# Design review: a minibinder against a bacterial M15 metallopeptidase

The target was a bacterial metallopeptidase of the M15 family, possibly one domain of a larger protein.

Target sequence: MPPAQKVAREFMRAAAGFRNTVKIISGSRTYAEQDALYAIGRTIQTNKSPVTKAKGGQSNHNFGLAWDVGIFEAAGRYMDGSKKGDEKAYADLAGLVKPVVANLEWGGDWTSFVDPPHYQLATGSKATAQVRALFESGQPMF

The starting design, a helical minibinder of 73 residues: MSFFEKNLKKVSKELSPKGAKELKKHMSQYMKGTDLETVLKELKKALKKNLKKEEQKKVFELFEDFVHYMDNR

Modelled complex:
């Protein structure tokens, strides 16, 4: 089993006790899928703002190290940050899972520009190019 | 409606109208593909020309935080 899939399963087991439904809404992406995201707001859908600076091979999603979660209300609404309490739900989930899932980095802990749905495996001080080289060779990335 | 829009709204409220305009202009320049070194140089010049020193530092740091956010998504 790929190590990031194992950690994501541990994440979901820890999240099962959360008061709201939690789903992984975006997991690994191929290099081609990442290039398609990069193209949004640049060469396709040019009326939209770009959504990423990462090309294929430049995102932890490409190496199977990152996933985005969605938290859903009982009635089914995706908690997208638009209502009061949505941010607290993502923070409460992070508080529940971070102590029990090893090597977890949460986008809600970033400075000024936070990404509460985003989780990834901490790669230590490795640069993205080093992580990519390990991924492509089948070597441990963390 | 998104977490990003909330991020931007929150940081913009702490800035003068000119400071918020300069931040958004250079964020857009970065996302359109201009290399980081070039954008940082142009940002520094614009901040010195248009803003008081304390706000210059604040806008520059917010731009660096934006870069970190976009590079890690």
């Amino acid at each position: 089993m790929p190590p990031a899939q194992k950690v994501a399963r541990e994440f979901m087991r820890a999240a099962a006790g959360f008061r709201n439904t939690v789903k992984i809404i975006s997991g690994s992406r191929t290099y081609a899928e990442q290039d398609a995201l990069y193209a949004i707001g640049r060469t396709i859908q040019t009326n939209k703002s770009p959504v990423t600076k990462a090309k294929g091979g430049q995102s932890n999603h490409n190496f199977g190290l990152a996933w985005d979660v969605g938290i859903f209300e009982a009635a089914g609404r995706y908690m997208d940050g638009s209502k009061k309490g949505d941010e607290k739900a993502y923070a409460d989930l992070a508080g529940l899972v971070k102590p029990v899932v090893a090597n977890l980095e949460w986008g809600g802990d970033w400075t000024s520009f936070v990404d509460p749905p985003h989780y990834q495996l901490a790669t230590g001080s490795k640069a993205t190019a080093q992580v990519r080289a390990l991924f492509e060779s089948g070597q441990p990335m963390f | 409606m998104s977490f990003f829009e909330k991020n931007l709204k929150k940081v913009s409220k702490e800035l003068s109208p000119k400071g918020a305009k300069e931040l958004k202009k250079h964020m857009s320049q970065y996302m359109k593909g201009t290399d980081l070194e070039t954008v940082l140089k142009e940002l520094k010049k614009a901040l010195k020309k248009n803003l008081k020193k304390e706000e210059q530092k604040k806008v520059f740091e917010l731009f660096e935080d934006f870069v970190h956010y976009m590079d890690n998504r």

The site lay mostly on target loops. One ran from W110 to P117 and included F113, V114 and the acidic D115. Another spanned P50 to A54, and a third carried D80, G81 and S82. The target's helical residues E87 and Y90 also formed part of the site. The binder met this surface with helices 1, 2 and 4 and its C-terminal residue.

All structures and binding effects described here came from computation, not from measurement. Each variant was built on the best design so far, called the template, and compared with it.

## 1. R73→H

My read on R73→H, from the prediction: probably a loss in affinity. At the binder's C-terminus, arginine had formed a salt bridge with target D115 and a hydrogen bond to the backbone of target V51. Histidine, being shorter and mostly uncharged, was plausibly unable to link the two loops. The variant could not be placed reliably, so its contacts were unknown. R73 stayed.

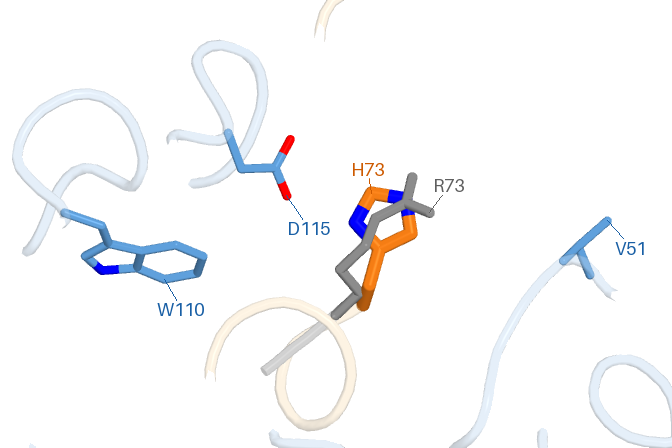
R73→H beside target V51, W110 and D115, with the old side chain in gray, the new one in orange and target residues in blue. Only one of the repeated predictions is pictured each time, with dashes for its possible hydrogen bonds; the text goes by what most predictions agree on, which may be fewer bonds.

## 2. S2→P

The predicted outcome for S2→P was a gain of affinity. Serine, at the start of helix 1, had only grazed target D80, whereas proline rested against target D80, G81 and S82. Proline often suits the first turn of a helix, and its ring may have both steadied this end and offered the loop more surface. This variant became the template.

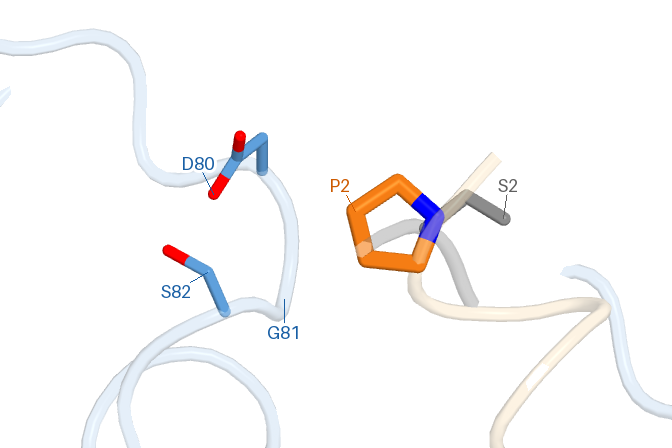
S2→P with target D80, G81 and S82.

## 3. Y69→L

With Y69→L, the complex was expected to form about as readily as before. Tyrosine on helix 4 had touched target W110, F113, V114 and D115, and leucine kept all but V114. Elsewhere, binder L8 gained a contact with target F113 as binder M27 lost one, and the backbone of binder M70 gained hydrogen bonds to target T52 and K53. These changes may have offset one another. The template kept Y69.

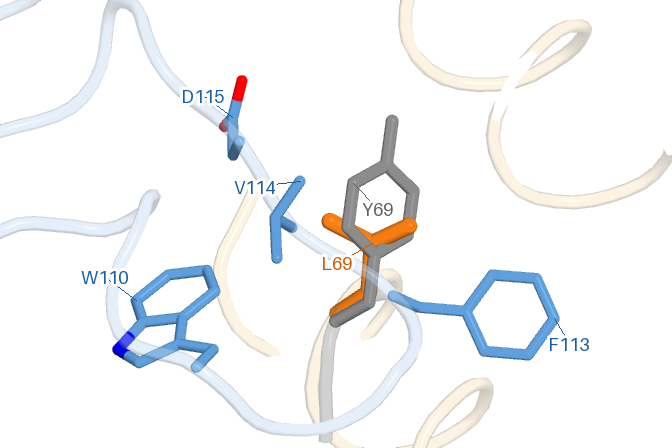
Y69→L with target W110, F113, V114 and D115.

## 4. N7→M

Against the template, N7→M was predicted to make a poorer binder. Both side chains lay against target F113 and V114 from helix 1, but only asparagine hydrogen-bonded to the V114 backbone. Binder M27 also lost touch with target F113. Methionine has no hydrogen-bond donor in its side chain, and its greasier surface apparently did not compensate. N7 was retained.

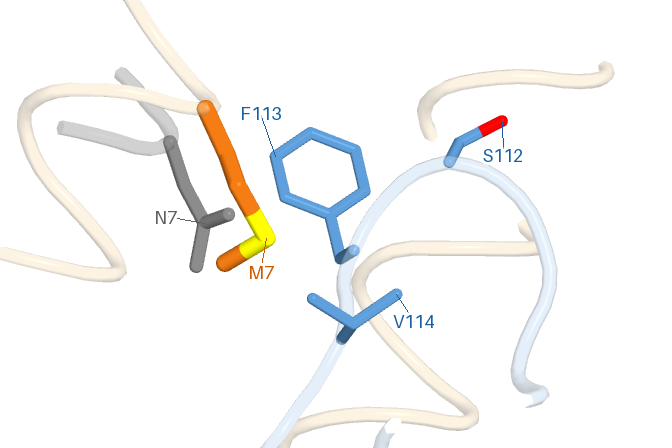
N7→M with target S112, F113 and V114.

## 5. P2→F

P2→F was flagged as a likely no-op for predicted affinity. Phenylalanine covered the same target residues as proline, D80 through S82, and the backbone of binder Y30 picked up a hydrogen bond to target K53. Either ring seemed to supply the packing that serine had lacked, with no reward for extra bulk. P2 stayed.

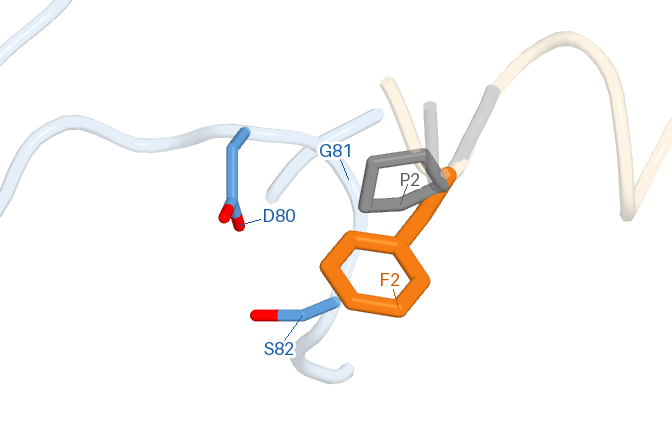
P2→F with target D80, G81 and S82.

## 6. M31→Q + L62→I

My read on M31→Q + L62→I: probably no real difference in computed affinity. On helix 2, Q31 preserved the backbone hydrogen bond to target R42 but gave up methionine's packing against target P50 and T52. On helix 4, I62 settled against target F113, where leucine had only brushed S112 and F113. The replacements could have canceled out or each mattered little. The template was unchanged.

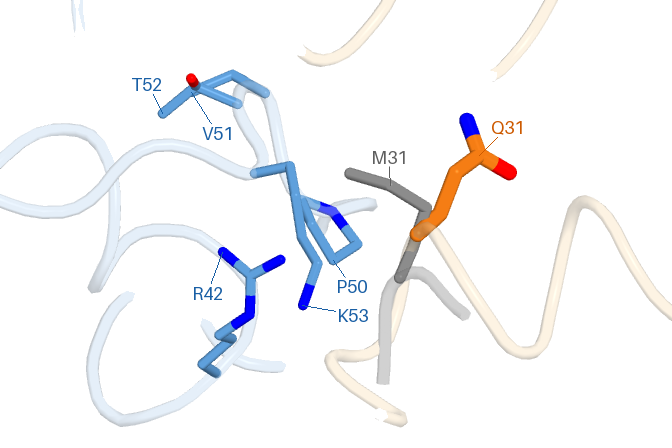
M31→Q with target R42 and P50 through K53.

## 7. F3→Q

For F3→Q, the prediction was a loss of affinity. From helix 1, phenylalanine had reached target D80, G81, E87, Y90, P116 and P117. Glutamine touched only target V114 and P116, and binder P2 lost its contact with target G81. A flexible polar chain was probably a poor substitute for a broad ring where two target loops and a helix met. F3 was kept.

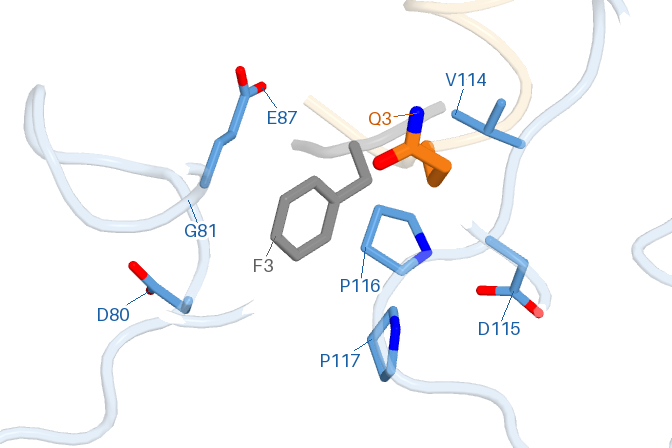
F3→Q with target D80, G81, E87 and V114 through P117.

## 8. L62→I + N72→S

After L62→I + N72→S, the complex was predicted to form more readily. Both replacements sat on helix 4. I62 made firmer contact with target S112 than leucine had, while S72 lay against target W110 as asparagine had done. Binder D65 gained a hydrogen bond to target T111, and the backbone of binder M70 bonded to target T52 and K53.

The helix may have seated better as a whole. Although L62→I had also appeared in the neutral variant 6, neither replacement was tested alone, so the credit belonged to the pair. Both entered the template.

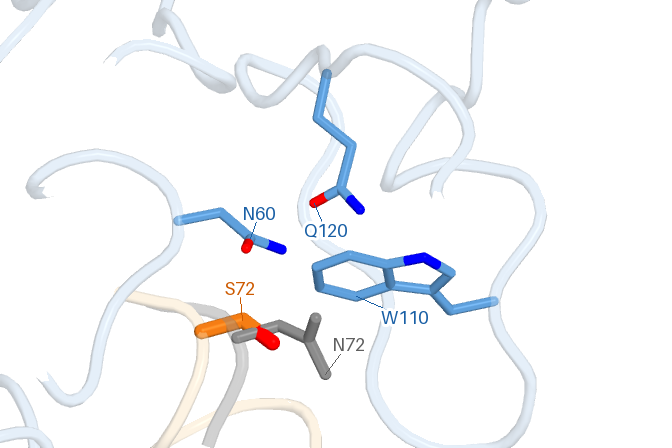
N72→S with target N60, W110 and Q120.

## 9. R73→L

Relative to the template, R73→L was predicted to leave a much poorer binder. By now arginine also touched target T52, and its backbone hydrogen-bonded to target R29 and Q34. Leucine kept only the R29 bond, losing the others along with the salt bridge to target D115 and the bond to target V51. A new contact between binder M70 and target T52 did not make up the difference. The position appeared to need arginine's charge and hydrogen-bond donors, and R73 stayed.

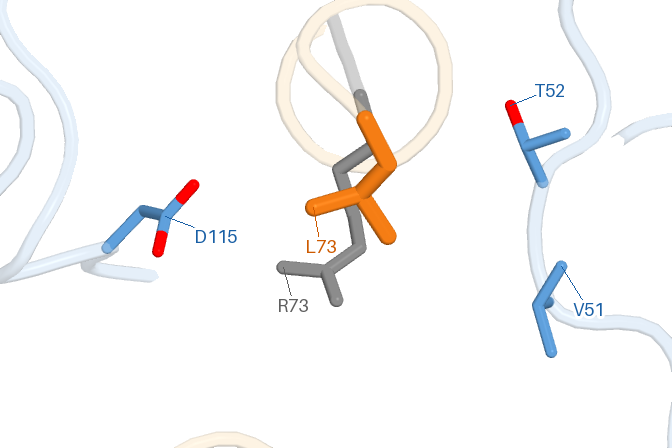
R73→L with target V51, T52 and D115.

## 10. D71→L

The flag on D71→L was a predicted affinity gain. Near the end of helix 4, aspartate had only skimmed target K53, A54, Q58 and S59, while leucine packed against K53. The backbone of binder Y30 also gained a hydrogen bond to that lysine, although binder V11 lost contact with target F113 and binder R73 with target T52. Lysine's long hydrocarbon stem may have offered more to leucine than its charge had to aspartate. L71 was carried forward.

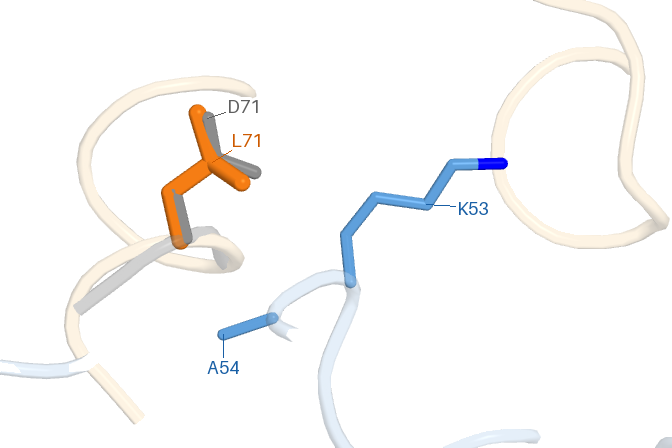
D71→L with target K53 and A54.

## 11. E22→I + Y69→F

I read the prediction for E22→I + Y69→F as a probable loss in affinity. Position 22, on helix 2, had no lasting contact with the target in either form, and F69 touched the same residues as tyrosine. Binder R73 regained target T52, while binder M31 lost target K53. These contacts did not clearly explain the loss, and either replacement could have caused it. Neither was kept.

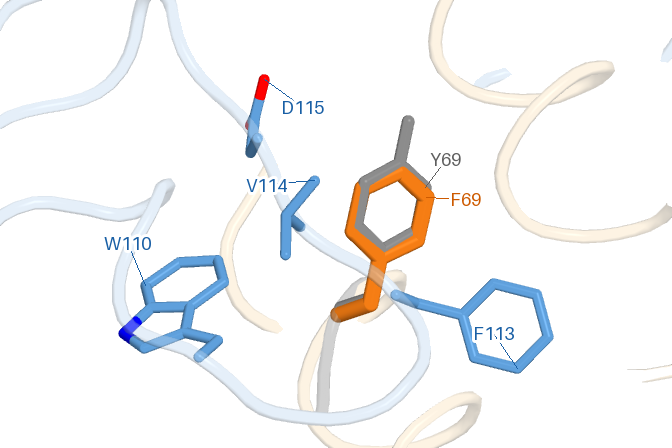
Y69→F with target W110, F113, V114 and D115.

## 12. Y30→S + Y69→F

The computed outcome for Y30→S + Y69→F was a loss of affinity. On helix 2, S30 kept the backbone hydrogen bond to target K53 but lost tyrosine's packing against it. F69 again preserved tyrosine's contacts. New contacts appeared from binder V67 to target K53 and from binder M70 to target V51 and T52.

Losing the ring at position 30 was one plausible cause. Y69→F had now featured in two losses, but never alone, and leucine's earlier tolerance there argued against an essential hydroxyl. Both tyrosines stayed.

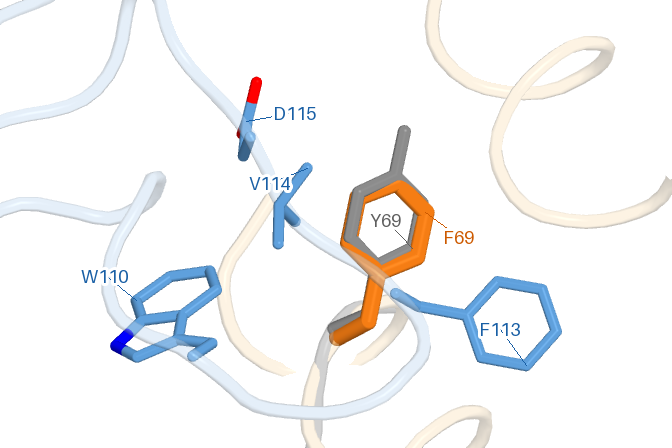
Y69→F with target W110 and F113 through D115.

## 13. L71→A + R73→D

With L71→A + R73→D, the complex was expected to form far less readily. A71 left target K53, instead touching target T128 and making a backbone bond with target N60. D73 hydrogen-bonded to target T52 and K53 but lost arginine's links to V51 and D115. Contacts changed as far away as binder P2 and F3, which lost target D80 and Y90 respectively, suggesting a shifted pose.

Reversing the charge that had paired with target D115 was a likely contributor, though its effect could not be separated from that of shrinking L71. The pair was dropped.

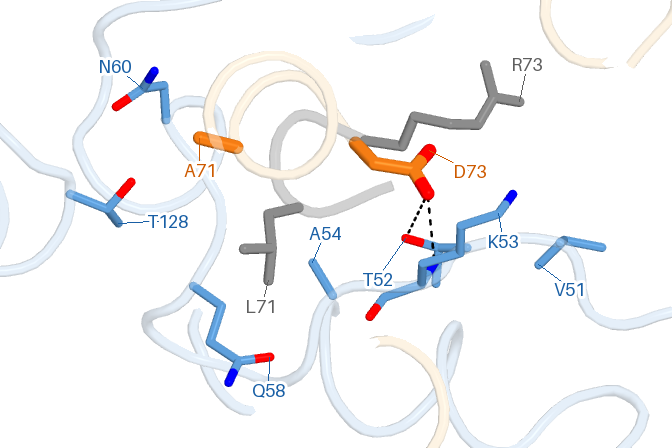
L71→A + R73→D with target V51 through A54, Q58, N60 and T128.

## 14. F3→Q

Against the current template, F3→Q was predicted to give a much poorer binder. As in variant 7, phenylalanine's broad footprint gave way to contacts with only target V114 and P116. This time binder P2 lost target D80, G81 and S82 altogether, which might account for the larger penalty. F3 seemed to hold the start of helix 1 against the target, and it was retained.

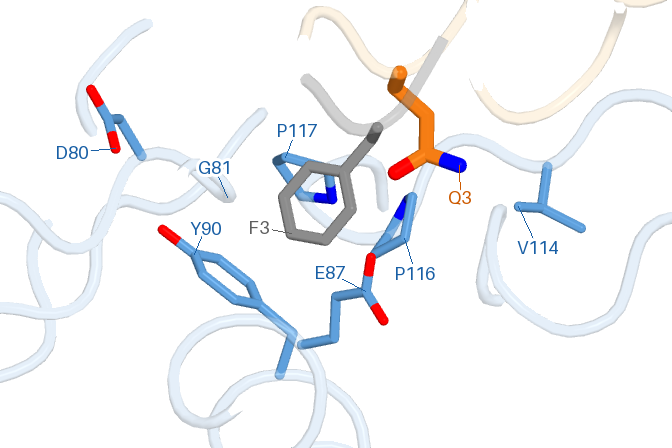
F3→Q with target D80, G81, E87, Y90, V114, P116 and P117.

## 15. V11→W

V11→W was flagged for a large predicted loss of affinity. Valine on helix 1 had rested against target S112. Tryptophan kept that contact, hydrogen-bonded to the S112 backbone and reached target F113, as did binder L8. However, binder N7 lost its packing against target V114, and binder D65 against target T111. The bulky indole may have made its own contacts at the expense of the surrounding fit. V11 stayed.

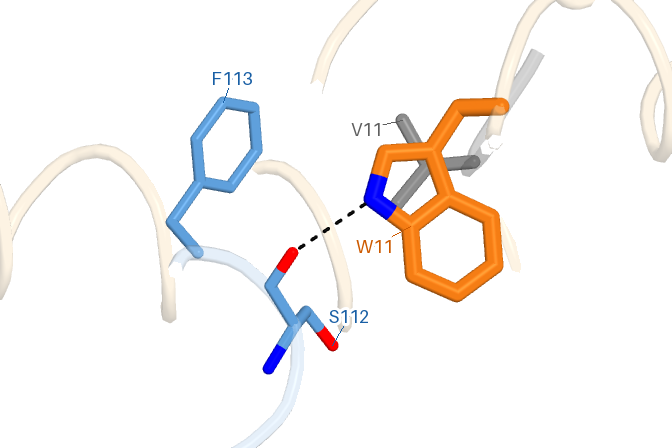
V11→W with target S112 and F113.

## 16. M70→L

My read on M70→L: probably a loss in modelled affinity. Leucine preserved this helix 4 position's backbone hydrogen bonds to target T52 and K53 and added packing against both. Binder R73 also gained target T52, while binder M31 lost target K53. The contacts offered no clear reason for the decline, and the template kept M70.

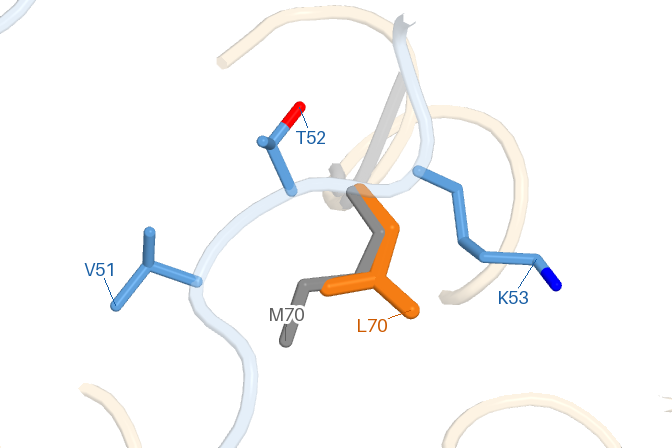
M70→L with target V51, T52 and K53.

## 17. F66→K

The predicted outcome for F66→K was a large loss of affinity. Phenylalanine on helix 4 had lain against target F113, and the lysine variant gave no trustworthy bound structure. Putting a charge in place of that ring could have disrupted the hydrophobic interface, the binder's own core, or both. F66 was kept.

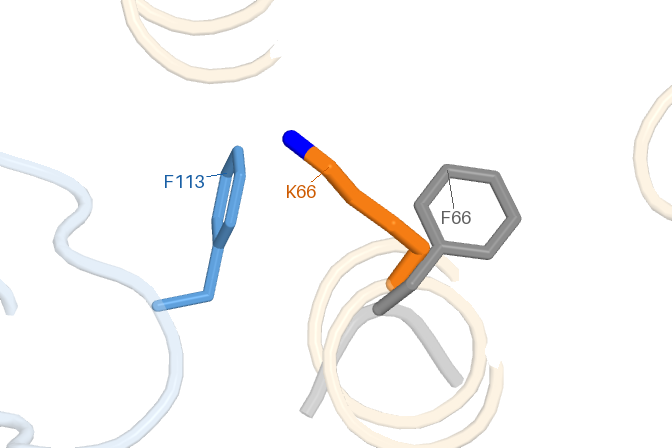
F66→K with target F113.

## 18. M27→F

After M27→F, the complex was predicted to form less readily. Both side chains reached target F113 from helix 2, and binder V11 regained contact with it too, so the contacts did not explain the result. A rigid ring may have fitted this space less well than flexible methionine. M27 stayed.

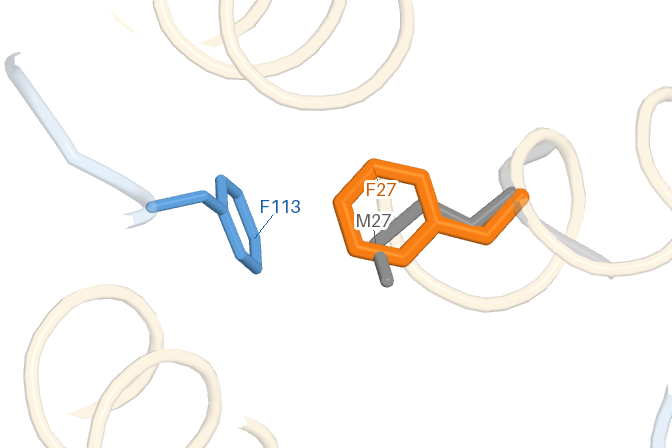
M27→F with target F113.

## The resulting design

The best design overall was variant 10, which carried S2→P + L62→I + D71→L + N72→S. It was predicted to bind far better than the starting design, and its interface was modelled with confidence.

Final sequence: MPFFEKNLKKVSKELSPKGAKELKKHMSQYMKGTDLETVLKELKKALKKNLKKEEQKKVFEIFEDFVHYMLSR

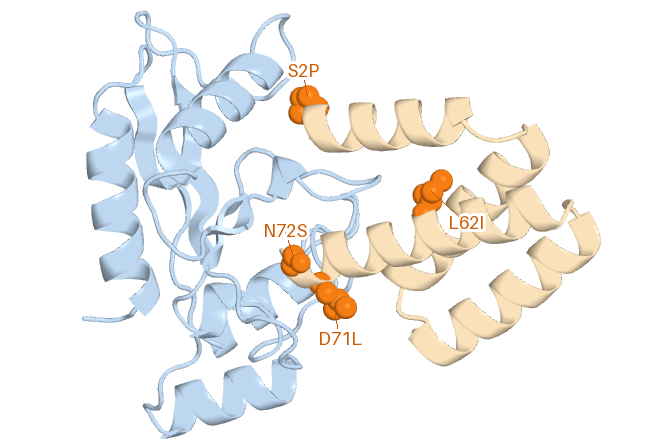
The whole final complex, with the target in pale blue, the binder in pale orange and the side chains that differ from the start as orange spheres.

## What this target wanted from a binder

The predictions favored an anchor at each end of the binder: an aromatic F3 among target G81, Y90 and P116, and a long, positive R73 linking target D115 to the V51 backbone. Between them, they favored a hydrophobic surround for target F113, including the ring of F66 and the flexible M27, with the amide of N7 bonding to the backbone of target V114. Binder D65 supplied hydrogen bonds to target T111 and S112, and binder H68 touched target W110, though neither was varied.

At the edges, the predictions preferred nonpolar packing to glancing polar contact: proline or phenylalanine at binder position 2, and leucine at 71 against target K53. Binder I62 and S72 helped as a pair, and position 69 accepted tyrosine or leucine.

They argued against a polar replacement for F3, a charge at 66, losing the arginine at 73 or the hydrogen bond at 7, large rings at 11 and 27, and leucine at 70. Added contacts alone were an unreliable guide, since several variants gained them and still lost predicted affinity.